A minibinder against a HlyD family secretion protein

The target is a HlyD family secretion protein from Betaproteobacteria, possibly a single domain of it, and the binder is a 93-residue miniprotein. The structures and binding outcomes described here are all computed predictions, not measurements.

Target sequence: MQLSARNGHSKQESNRVKRIVLLTAAERFQLSGIGLTLAPDFPVQDGWKNLSEKVLVVAPGGSEFKAQAQLNMAHFNFGNTPTSAQRERTWRVVVSLVDVEKANVPIGSQILVSPETHRAVLGGGALDSDAV

Starting binder: MSKEEIFEEFKKIVKKEIKKYPELSWKAENPDGDIDSAYVELKNEKLAEKIAKKAEKFLEKNKIKDFRVVIAEFFNPKEKEILYVVRIEKIKQ

Here is the predicted structure of the unmutated complex.
């Protein structure tokens, strides 16, 4: 009687809530030696350190696969702002998928990361959704 | 002007500049190679700046205020060199 309630319950729940949507791919750039690099990029938060993580990729049609992601700083030079002709130079956090073809990540694909990575990219307390 | 028309004009600018300076760009060694309509990879900072300036002149001349040109620098650890990526993108509100 008491045996049936205990075994499957805790293991399944602890494995399920591990990933949160970090970005929805607005564009993809296949960059030589870097990987499939995704837009949007992110501001660099205080204490940021480059990291690598296995992420979940969810295409708009619902197919899923895991990929190794690199979350690295890259130097950006933004031209022609609406209020100034001066170029803005800043560092951004960029997500790139290793050994992933552009065709496998159509526009609208979601990239799901660990809660720790989501917090590091967006800042503390910014958990917007549950994992898939 | 549509996004697609802006991207096609950017592609024309890239092709023209690469042909002028074949020794300064990765794509110039493959002149018929695949040039994405929204971005180009280059191994030379001065060529990246020249392409960016030409693309910005195109935006200014056509009074396009909701797009910008970006130069992004990535370190390629395998080749131990900097990759310069010039892209044209819509400005987020």
């Amino acid at each position: 009687m008491q045996l049936s309630a205990r075994n499957g319950h805790s293991k399944q729940e602890s494995n399920r809530v591990k990933r949160i949507v970090l970005l929805t791919a607005a564009e993809r750039f296949q960059l030589s030696g870097i990987g499939l690099t995704l837009a949007p990029d992110f501001p660099v938060q205080d204490g940021w350190k480059n990291l690598s993580e296995k992420v979940l990729v969810v295409a708009p049609g619902g197919s899923e696969f895991k990929a190794q992601a690199q979350l690295n700083m890259a130097h950006f030079n933004f031209g022609n702002t609406p209020t100034s002709a001066q170029r803005e130079r800043t560092w951004r956090v960029v997500v790139s998928l290793v050994d992933v073809e552009k065709a496998n990540v159509p526009i609208g694909s979601q990239i799901l990361v660990s809660p720790e990575t989501h917090r590091a990219v967006l800042g503390g307390g910014a958990l917007d959704s549950d994992a898939v | 002007m549509s996004k697609e028309e802006i991207f096609e004009e950017f592609k024309k600018i890239v092709k023209k500049e690469i042909k002028k300076y074949p020794e300064l760009s990765w794509k110039a060694e493959n002149p018929d190679g695949d040039i994405d309509s929204a971005y180009v990879e280059l191994k030379n900072e001065k060529l990246a700046e020249k392409i960016a300036k030409k693309a910005e002149k195109f935006l200014e001349k056509n009074k396009i205020k909701d797009f910008r040109v970006v130069i992004a620098e990535f370190f390629n650890p395998k080749e131990k060199e900097i990759l310069y990526v010039v892209r044209i993108e819509k400005i987020k509100q």

The site consists mainly of two target strands and their adjoining loops. One stretch carries Phe29, Leu31 and Ser32, and the other carries His75, Phe76, Asn77 and Phe78. The starting binder's third strand pairs with the second stretch through backbone hydrogen bonds, while its Phe74 sits among target Leu31, Ile34, Thr37, Ala74 and Val94. Each step is made on, and compared with, the best design so far, called the reference.

Step 1. Replacing binder aspartate 36 with glutamine and glutamate 41 with methionine is expected to hurt binding. Glu41, on the second strand, hydrogen-bonds to target Ser32, including its backbone. Met41 lies against target Leu31 and Ser32 but loses those bonds, and the new contact of loop residue Gln36 with target Ile107 apparently does not compensate.

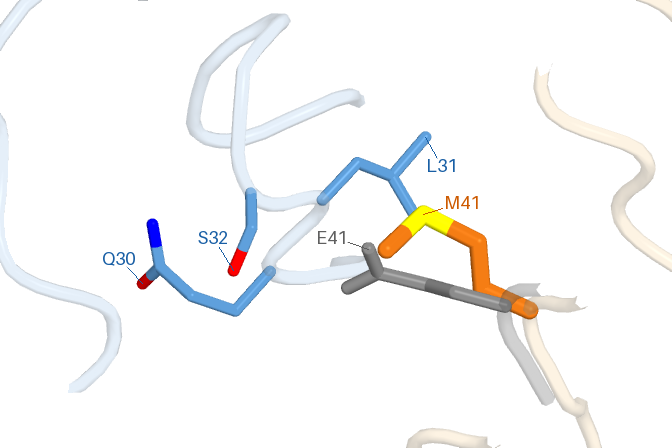
Glutamate 41 to methionine near target Gln30, Leu31 and Ser32, with the old side chain gray, the new one orange and target residues blue. Here and below, any dashes link polar atoms that lie close in one sampled model; only those that persist from model to model count as bonds in the text.

Step 2. Alanine 52 to valine and glutamate 56 to arginine, both in the binder's second helix, leave predicted binding about the same. Val52 makes no lasting contact. Position 56 gives up a salt bridge with target Arg87, and the backbone bond from binder Val69 to target Gly79 goes too. New hydrogen bonds, from Arg56 to target Asn77 and from binder Ser37 to target Glu27, may offset these losses. The reference stays.

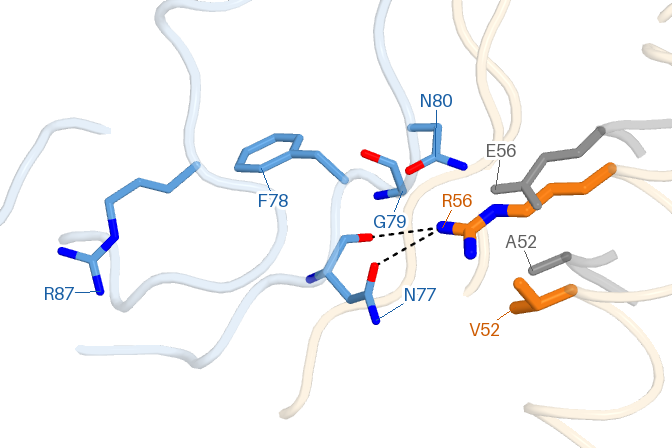
Glutamate 56 to arginine and alanine 52 to valine, with target Asn77, Asn80 and Arg87.

Step 3. With arginine 68 changed to lysine and glutamate 73 to aspartate, the binder is less likely to bind, by the model. Both third-strand positions keep their charge but lose bulk. Lys68 only grazes target Phe78, where arginine lay against the ring, and Asp73 keeps the backbone bond to target His75 without the packing. Side-chain reach seems to matter here.

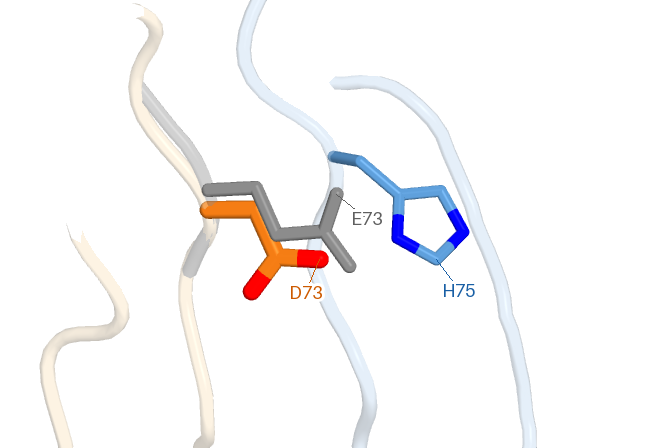
Glutamate 73 to aspartate beside target His75.

Step 4. Arginine 68 to tryptophan together with valine 70 to tryptophan is predicted to diminish binding sharply. Trp68 spreads across target Phe78, Gln86 and Arg89, and Trp70 meets target Phe76 and Phe78 as valine did. However, binder Val69 between them loses its backbone bond to target Gly79, suggesting that the large rings crowd the strand pairing.

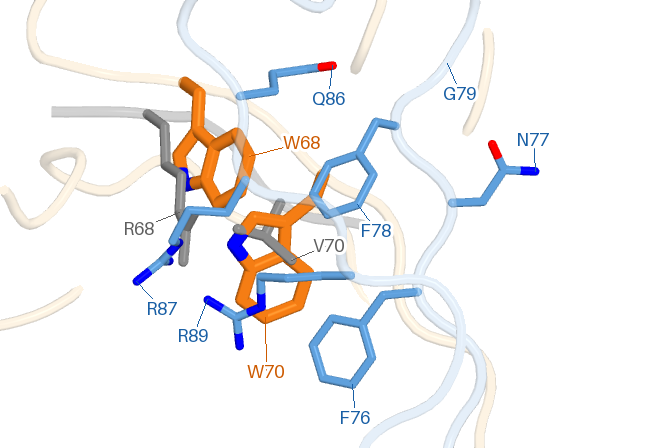
Valine 70 and arginine 68 to tryptophan, with target Phe76, Phe78, Gln86 and Arg89.

Step 5. Changing glutamate 41 to valine and glutamate 73 to isoleucine is expected to hurt. Ile73 preserves both the backbone bond and the packing with target His75. The visible losses lie on the second strand: Val41 cannot supply the hydrogen bonds to target Ser32, and both it and binder Tyr39 draw away from target Leu31.

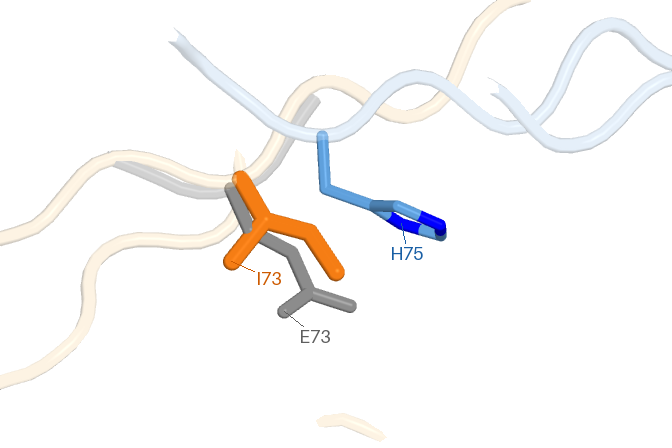
Glutamate 73 to isoleucine beside target His75.

Step 6. A binder carrying glutamate 56 to lysine and arginine 87 to glutamine is far less likely to bind, by the model. Lys56 loses the salt bridge to target Arg87 without finding the hydrogen bonds seen in step 2. On the binder's fourth strand, Gln87 gives up arginine's packing with target Phe29 and Phe76 and its salt bridge to target Asp41. Binder Val69 also loses its backbone bond, so several parts of the interface loosen together.

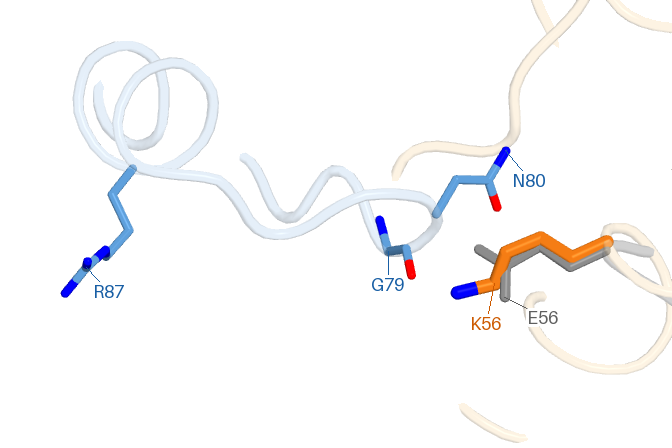
Glutamate 56 to lysine near target Gly79, Asn80 and Arg87.

Step 7. Glutamate 41 to glycine plus glutamate 56 to alanine is expected to hurt considerably. Gly41 has no side chain to reach target Leu31 or Ser32, and Ala56 still touches target Asn80 but cannot pair with target Arg87. Removing polar anchors at opposite ends of the site probably explains the size of the drop.

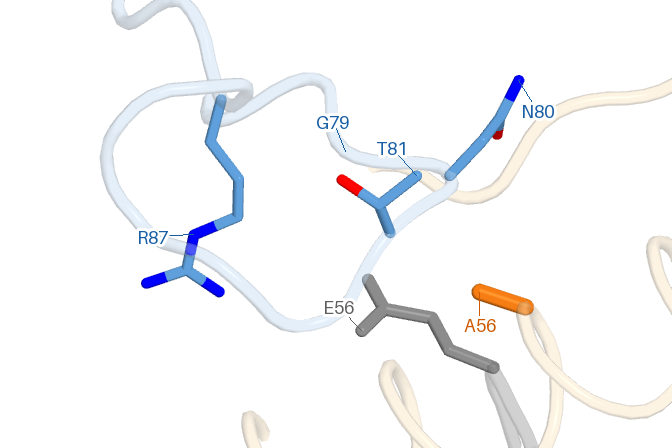
Glutamate 56 to alanine near target Asn80 and Arg87.

Step 8. Replacing valine 85 with serine and arginine 87 with lysine is predicted to diminish binding. On the fourth strand, small, polar Ser85 largely gives up valine's hydrophobic contact with target Leu31. Lys87 still meets target Phe29 but no longer engages target Phe76 or Asp41, so positive charge alone does not reproduce the contacts of arginine's broad, flat tip.

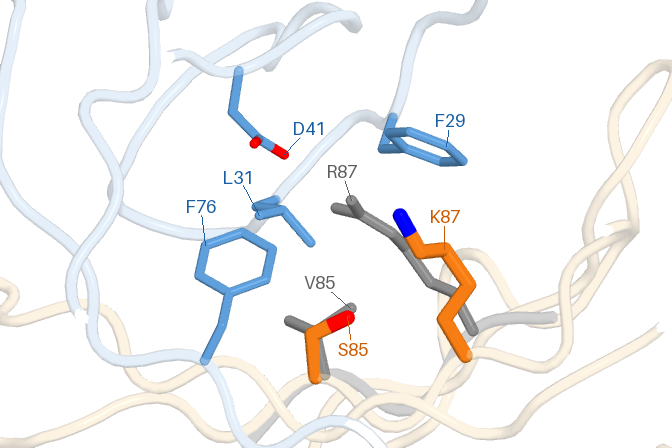
Arginine 87 to lysine and valine 85 to serine, with target Phe29, Leu31, Asp41 and Phe76.

Step 9. Glutamate 56 to leucine and isoleucine 71 to methionine make the design less likely to bind, by the model. Leu56 rests against target Gly79 and Asn80, trading a salt bridge for nonpolar contact with a polar loop. Met71 retains the backbone bond to target Asn77, but nearby binder Glu73 loses its packing with target His75.

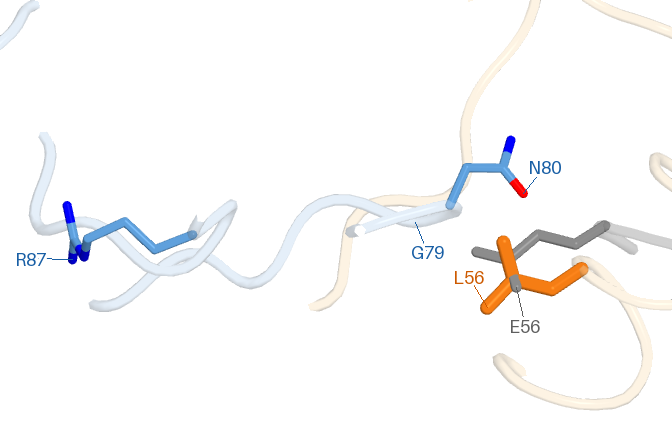
Glutamate 56 to leucine near target Gly79, Asn80 and Arg87.

Step 10. Changing glutamate 56 to proline and isoleucine 71 to glycine is expected to hurt. Pro56 leaves the target, and although Gly71 keeps its backbone bond to target Asn77, the binder settles in a different position and its Val69 no longer bonds to target Gly79. Proline tends to disrupt helices and glycine to loosen strands, so either may contribute.

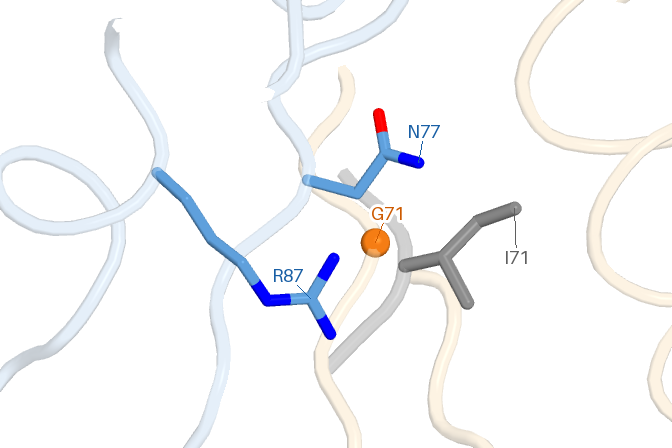
Isoleucine 71 to glycine, with target Asn77 and Arg87.

Step 11. Predicted binding diminishes when arginine 68 becomes lysine and phenylalanine 75 becomes leucine. Binder position 75 only brushes target Ile34 with either side chain. Lys68 loses hold of target Phe78, echoing step 3, and the neighbouring backbone bond to target Gly79 disappears. Arginine appears better suited to lying against this ring.

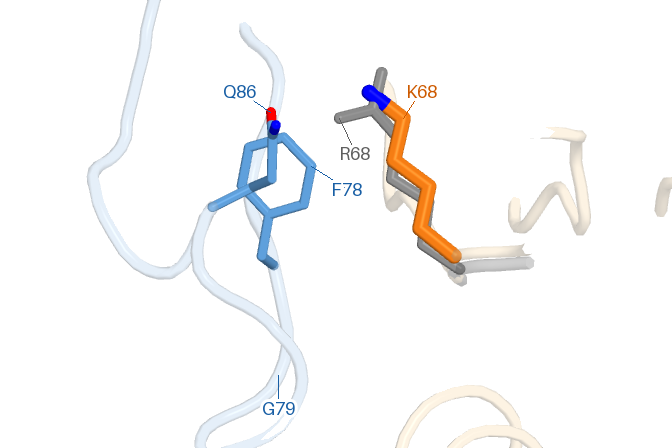
Arginine 68 to lysine near target Phe78, Gly79 and Gln86.

Step 12. Tyrosine 39 to lysine with glutamate 89 to threonine is predicted to boost binding. Lys39 reproduces tyrosine's contacts with target Phe29, Leu31 and the Gln30 backbone, while position 89 moves from the fringe of target Phe78 to that of target Glu27. The gains appear elsewhere: binder Gly33 bonds to target Lys102, and binder Asp34 engages target Glu27 and the Arg28 backbone, although binder Arg87 loses its salt bridge to target Asp41. Removing an acid near target Glu27 may ease this approach, but neither replacement is tested alone. Both are carried into the new reference.

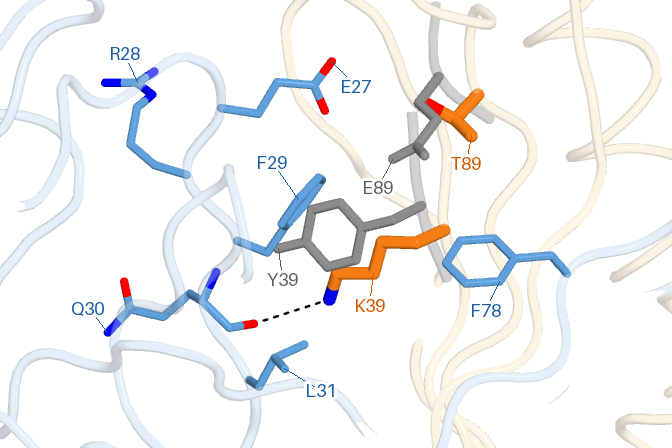
Tyrosine 39 to lysine and glutamate 89 to threonine, with target Glu27, Phe29, Gln30, Leu31 and Phe78.

Step 13. Glutamate 29 to proline and leucine 83 to methionine are expected to hurt. Pro29, in a binder loop, loses a faint contact with target Ser32, while Met83 sits more firmly against target Leu31. Despite new polar contacts with target Ser32 and Glu27, the contacts that binder Gly33 and Asp34 gained in step 12 vanish, perhaps because proline reshapes the loop leading to them.

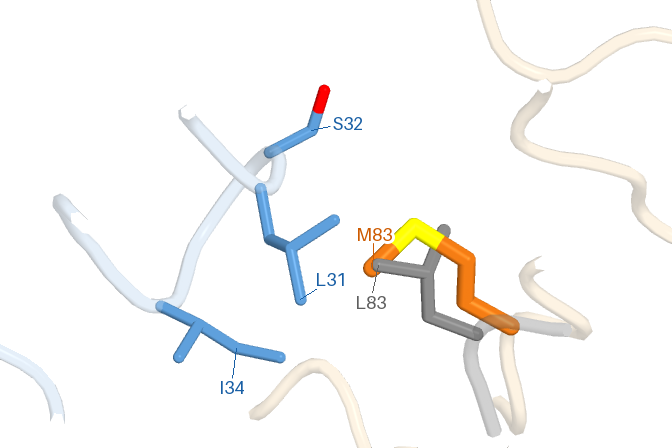
Leucine 83 to methionine near target Leu31, Ser32 and Ile34.

Step 14. Replacing isoleucine 71 with lysine and valine 85 with methionine makes the binder much less likely to bind, by the model. Lys71 adds packing with target Asn77, and Met85 reaches target Phe29 as well as Leu31. Yet binder Asp36, Ser37 and Phe74 lose contacts with target Glu27, Phe29 and Thr37, respectively. The longer side chains may disturb the surrounding fit, and both replace branched residues that favor strands.

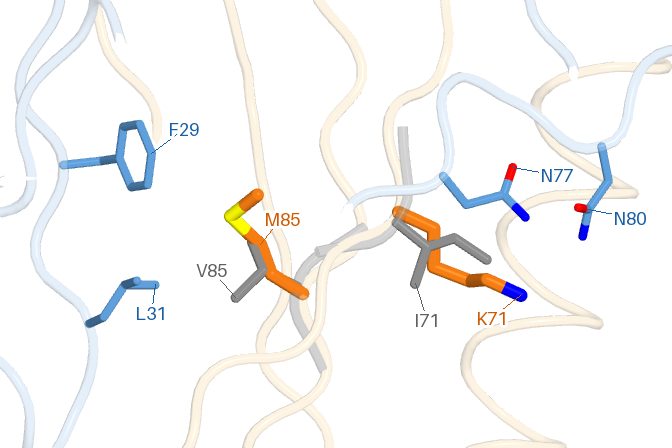
Isoleucine 71 to lysine and valine 85 to methionine, with target Phe29, Leu31 and Asn77.

Step 15. Aspartate 34 to glutamate combined with isoleucine 91 to valine is predicted to diminish binding. Asp34, on the first strand, lies along target Glu27 to Phe29 and holds target Arg28 by a hydrogen bond and a salt bridge. Glu34 has the same charge but hardly reaches Arg28, suggesting that the shorter acid fits better. Val91 also loses isoleucine's contact with target Thr81, and binder Gly33 lets go of target Lys102.

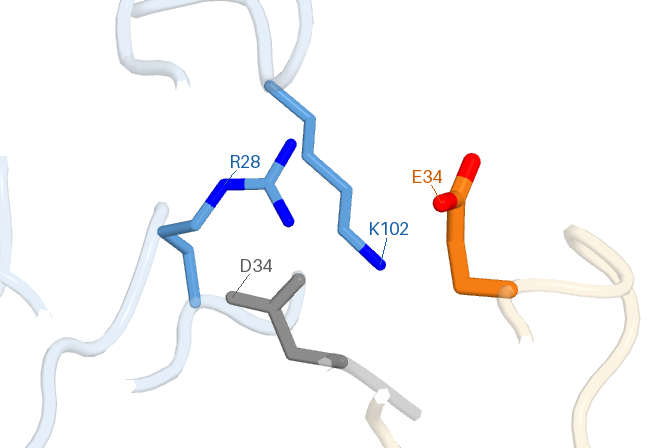
Aspartate 34 to glutamate near target Arg28 and Lys102, with the old binder laid onto the new pose.

Step 16. Changing valine 69 to isoleucine and glutamate 73 to lysine is expected to hurt. Both positions keep their backbone bonds, to target Gly79 and His75 respectively. Lys73 reverses the charge and loses the packing with His75, a modest change in contacts that may not explain the whole result.

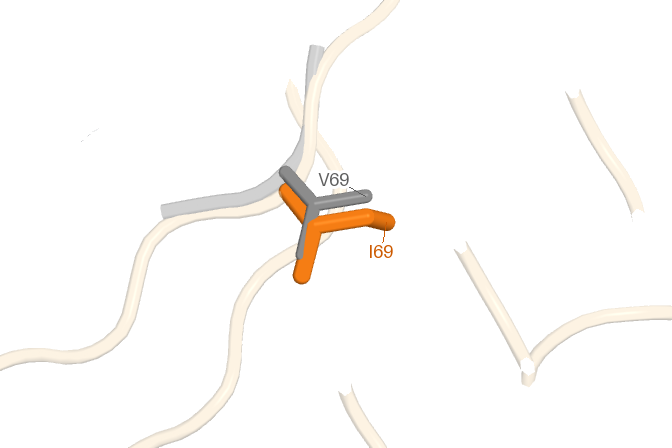
Valine 69 to isoleucine, with no target residue close enough to be drawn.

Step 17. Glutamate 41 to alanine and glutamate 56 to tyrosine are predicted to diminish binding greatly. As in step 7, the hydrogen bonds to target Ser32 and the salt bridge to target Arg87 go together. The binder sits differently, with Ala41 against target Phe29 and Tyr56 against target Asn80 and Thr81, and this packing appears to be a poor substitute.

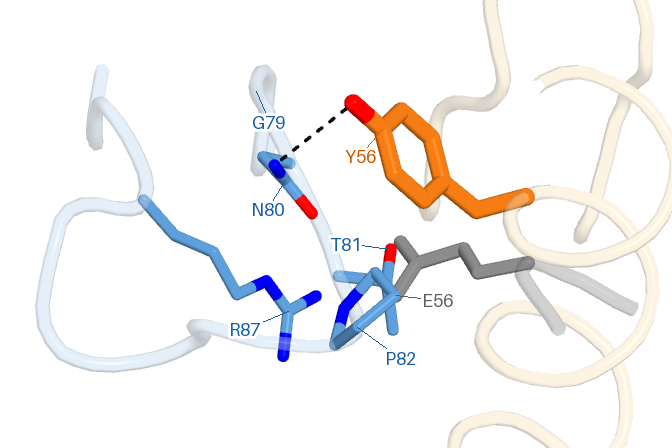
Glutamate 56 to tyrosine near target Asn80, Thr81 and Arg87.

Step 18. With lysine 39 returned to tyrosine and glutamate 56 changed to aspartate, the design is more likely to bind, by the model. Tyr39 makes the same contacts as lysine, and Asp56 keeps the salt bridge to target Arg87. That arginine now also bonds to the backbone of binder Val69, perhaps drawn in by the shorter acid, while binder Trp26 and Lys27 engage target Ser32. The credit cannot be divided between the replacements, and both enter the new reference.

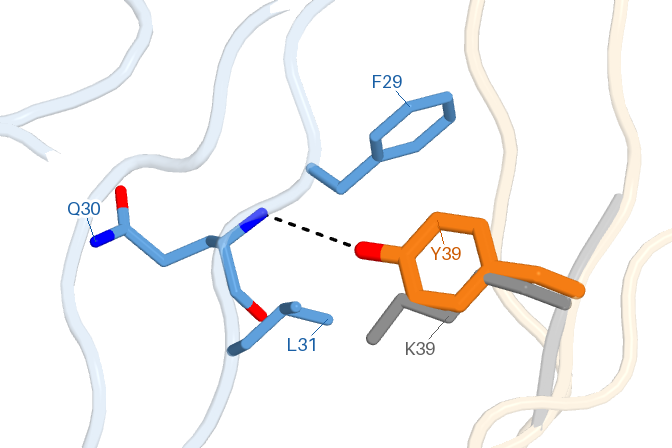
Lysine 39 to tyrosine near target Phe29, Gln30 and Leu31.

Step 19. Tryptophan 26 to phenylalanine and asparagine 76 to aspartate are expected neither to help nor to hurt appreciably. Phe26 still rests on target Ser32 and Asp76 on target Gly33, so these similarly shaped side chains appear to serve about equally well. The reference is retained.

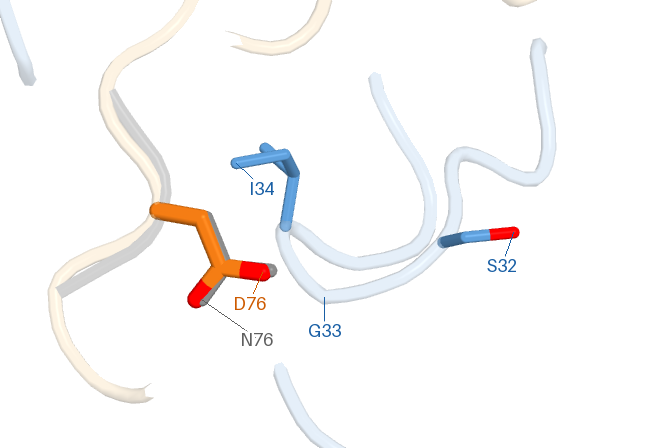
Asparagine 76 to aspartate near target Ser32, Gly33 and Ile34.

The best design is the one from step 18. It differs from the start only by glutamate 56 to aspartate and glutamate 89 to threonine, yet its interface is confidently modelled and it is far more likely to bind, by the model.

Final binder: MSKEEIFEEFKKIVKKEIKKYPELSWKAENPDGDIDSAYVELKNEKLAEKIAKKADKFLEKNKIKDFRVVIAEFFNPKEKEILYVVRITKIKQ

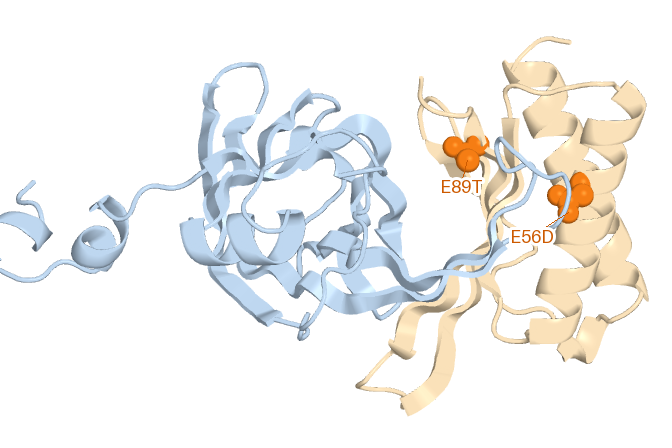
The final complex, with the target pale blue, the binder pale orange and the side chains that differ from the start as orange spheres.

For this target, the predictions favor a binder strand whose Val69, Ile71 and Glu73 pair with the backbone of target Gly79, Asn77 and His75. Binder Arg68, a compact Val70 and Ala72 cover target Phe76 and Phe78, and Phe74, never varied here, occupies the hydrophobic patch beside target Leu31. Target Phe29 and Leu31 are further covered by a long or aromatic side chain at binder position 39, valine at 85 and arginine at 87.

Around this core, the predictions favor well-placed acids on the binder: Glu41 for target Ser32, Asp34 for target Arg28, and Asp56 for target Arg87, although arginine at 56 is tolerated when it finds other hydrogen bonds. Neutral threonine at 89 accompanies the better designs. The changes to avoid, all judged from paired replacements, are nonpolar residues at 41 or 56, lysine in place of arginine at 68 or 87, extra bulk along the paired strand, and proline or glycine where they could unsettle the fold.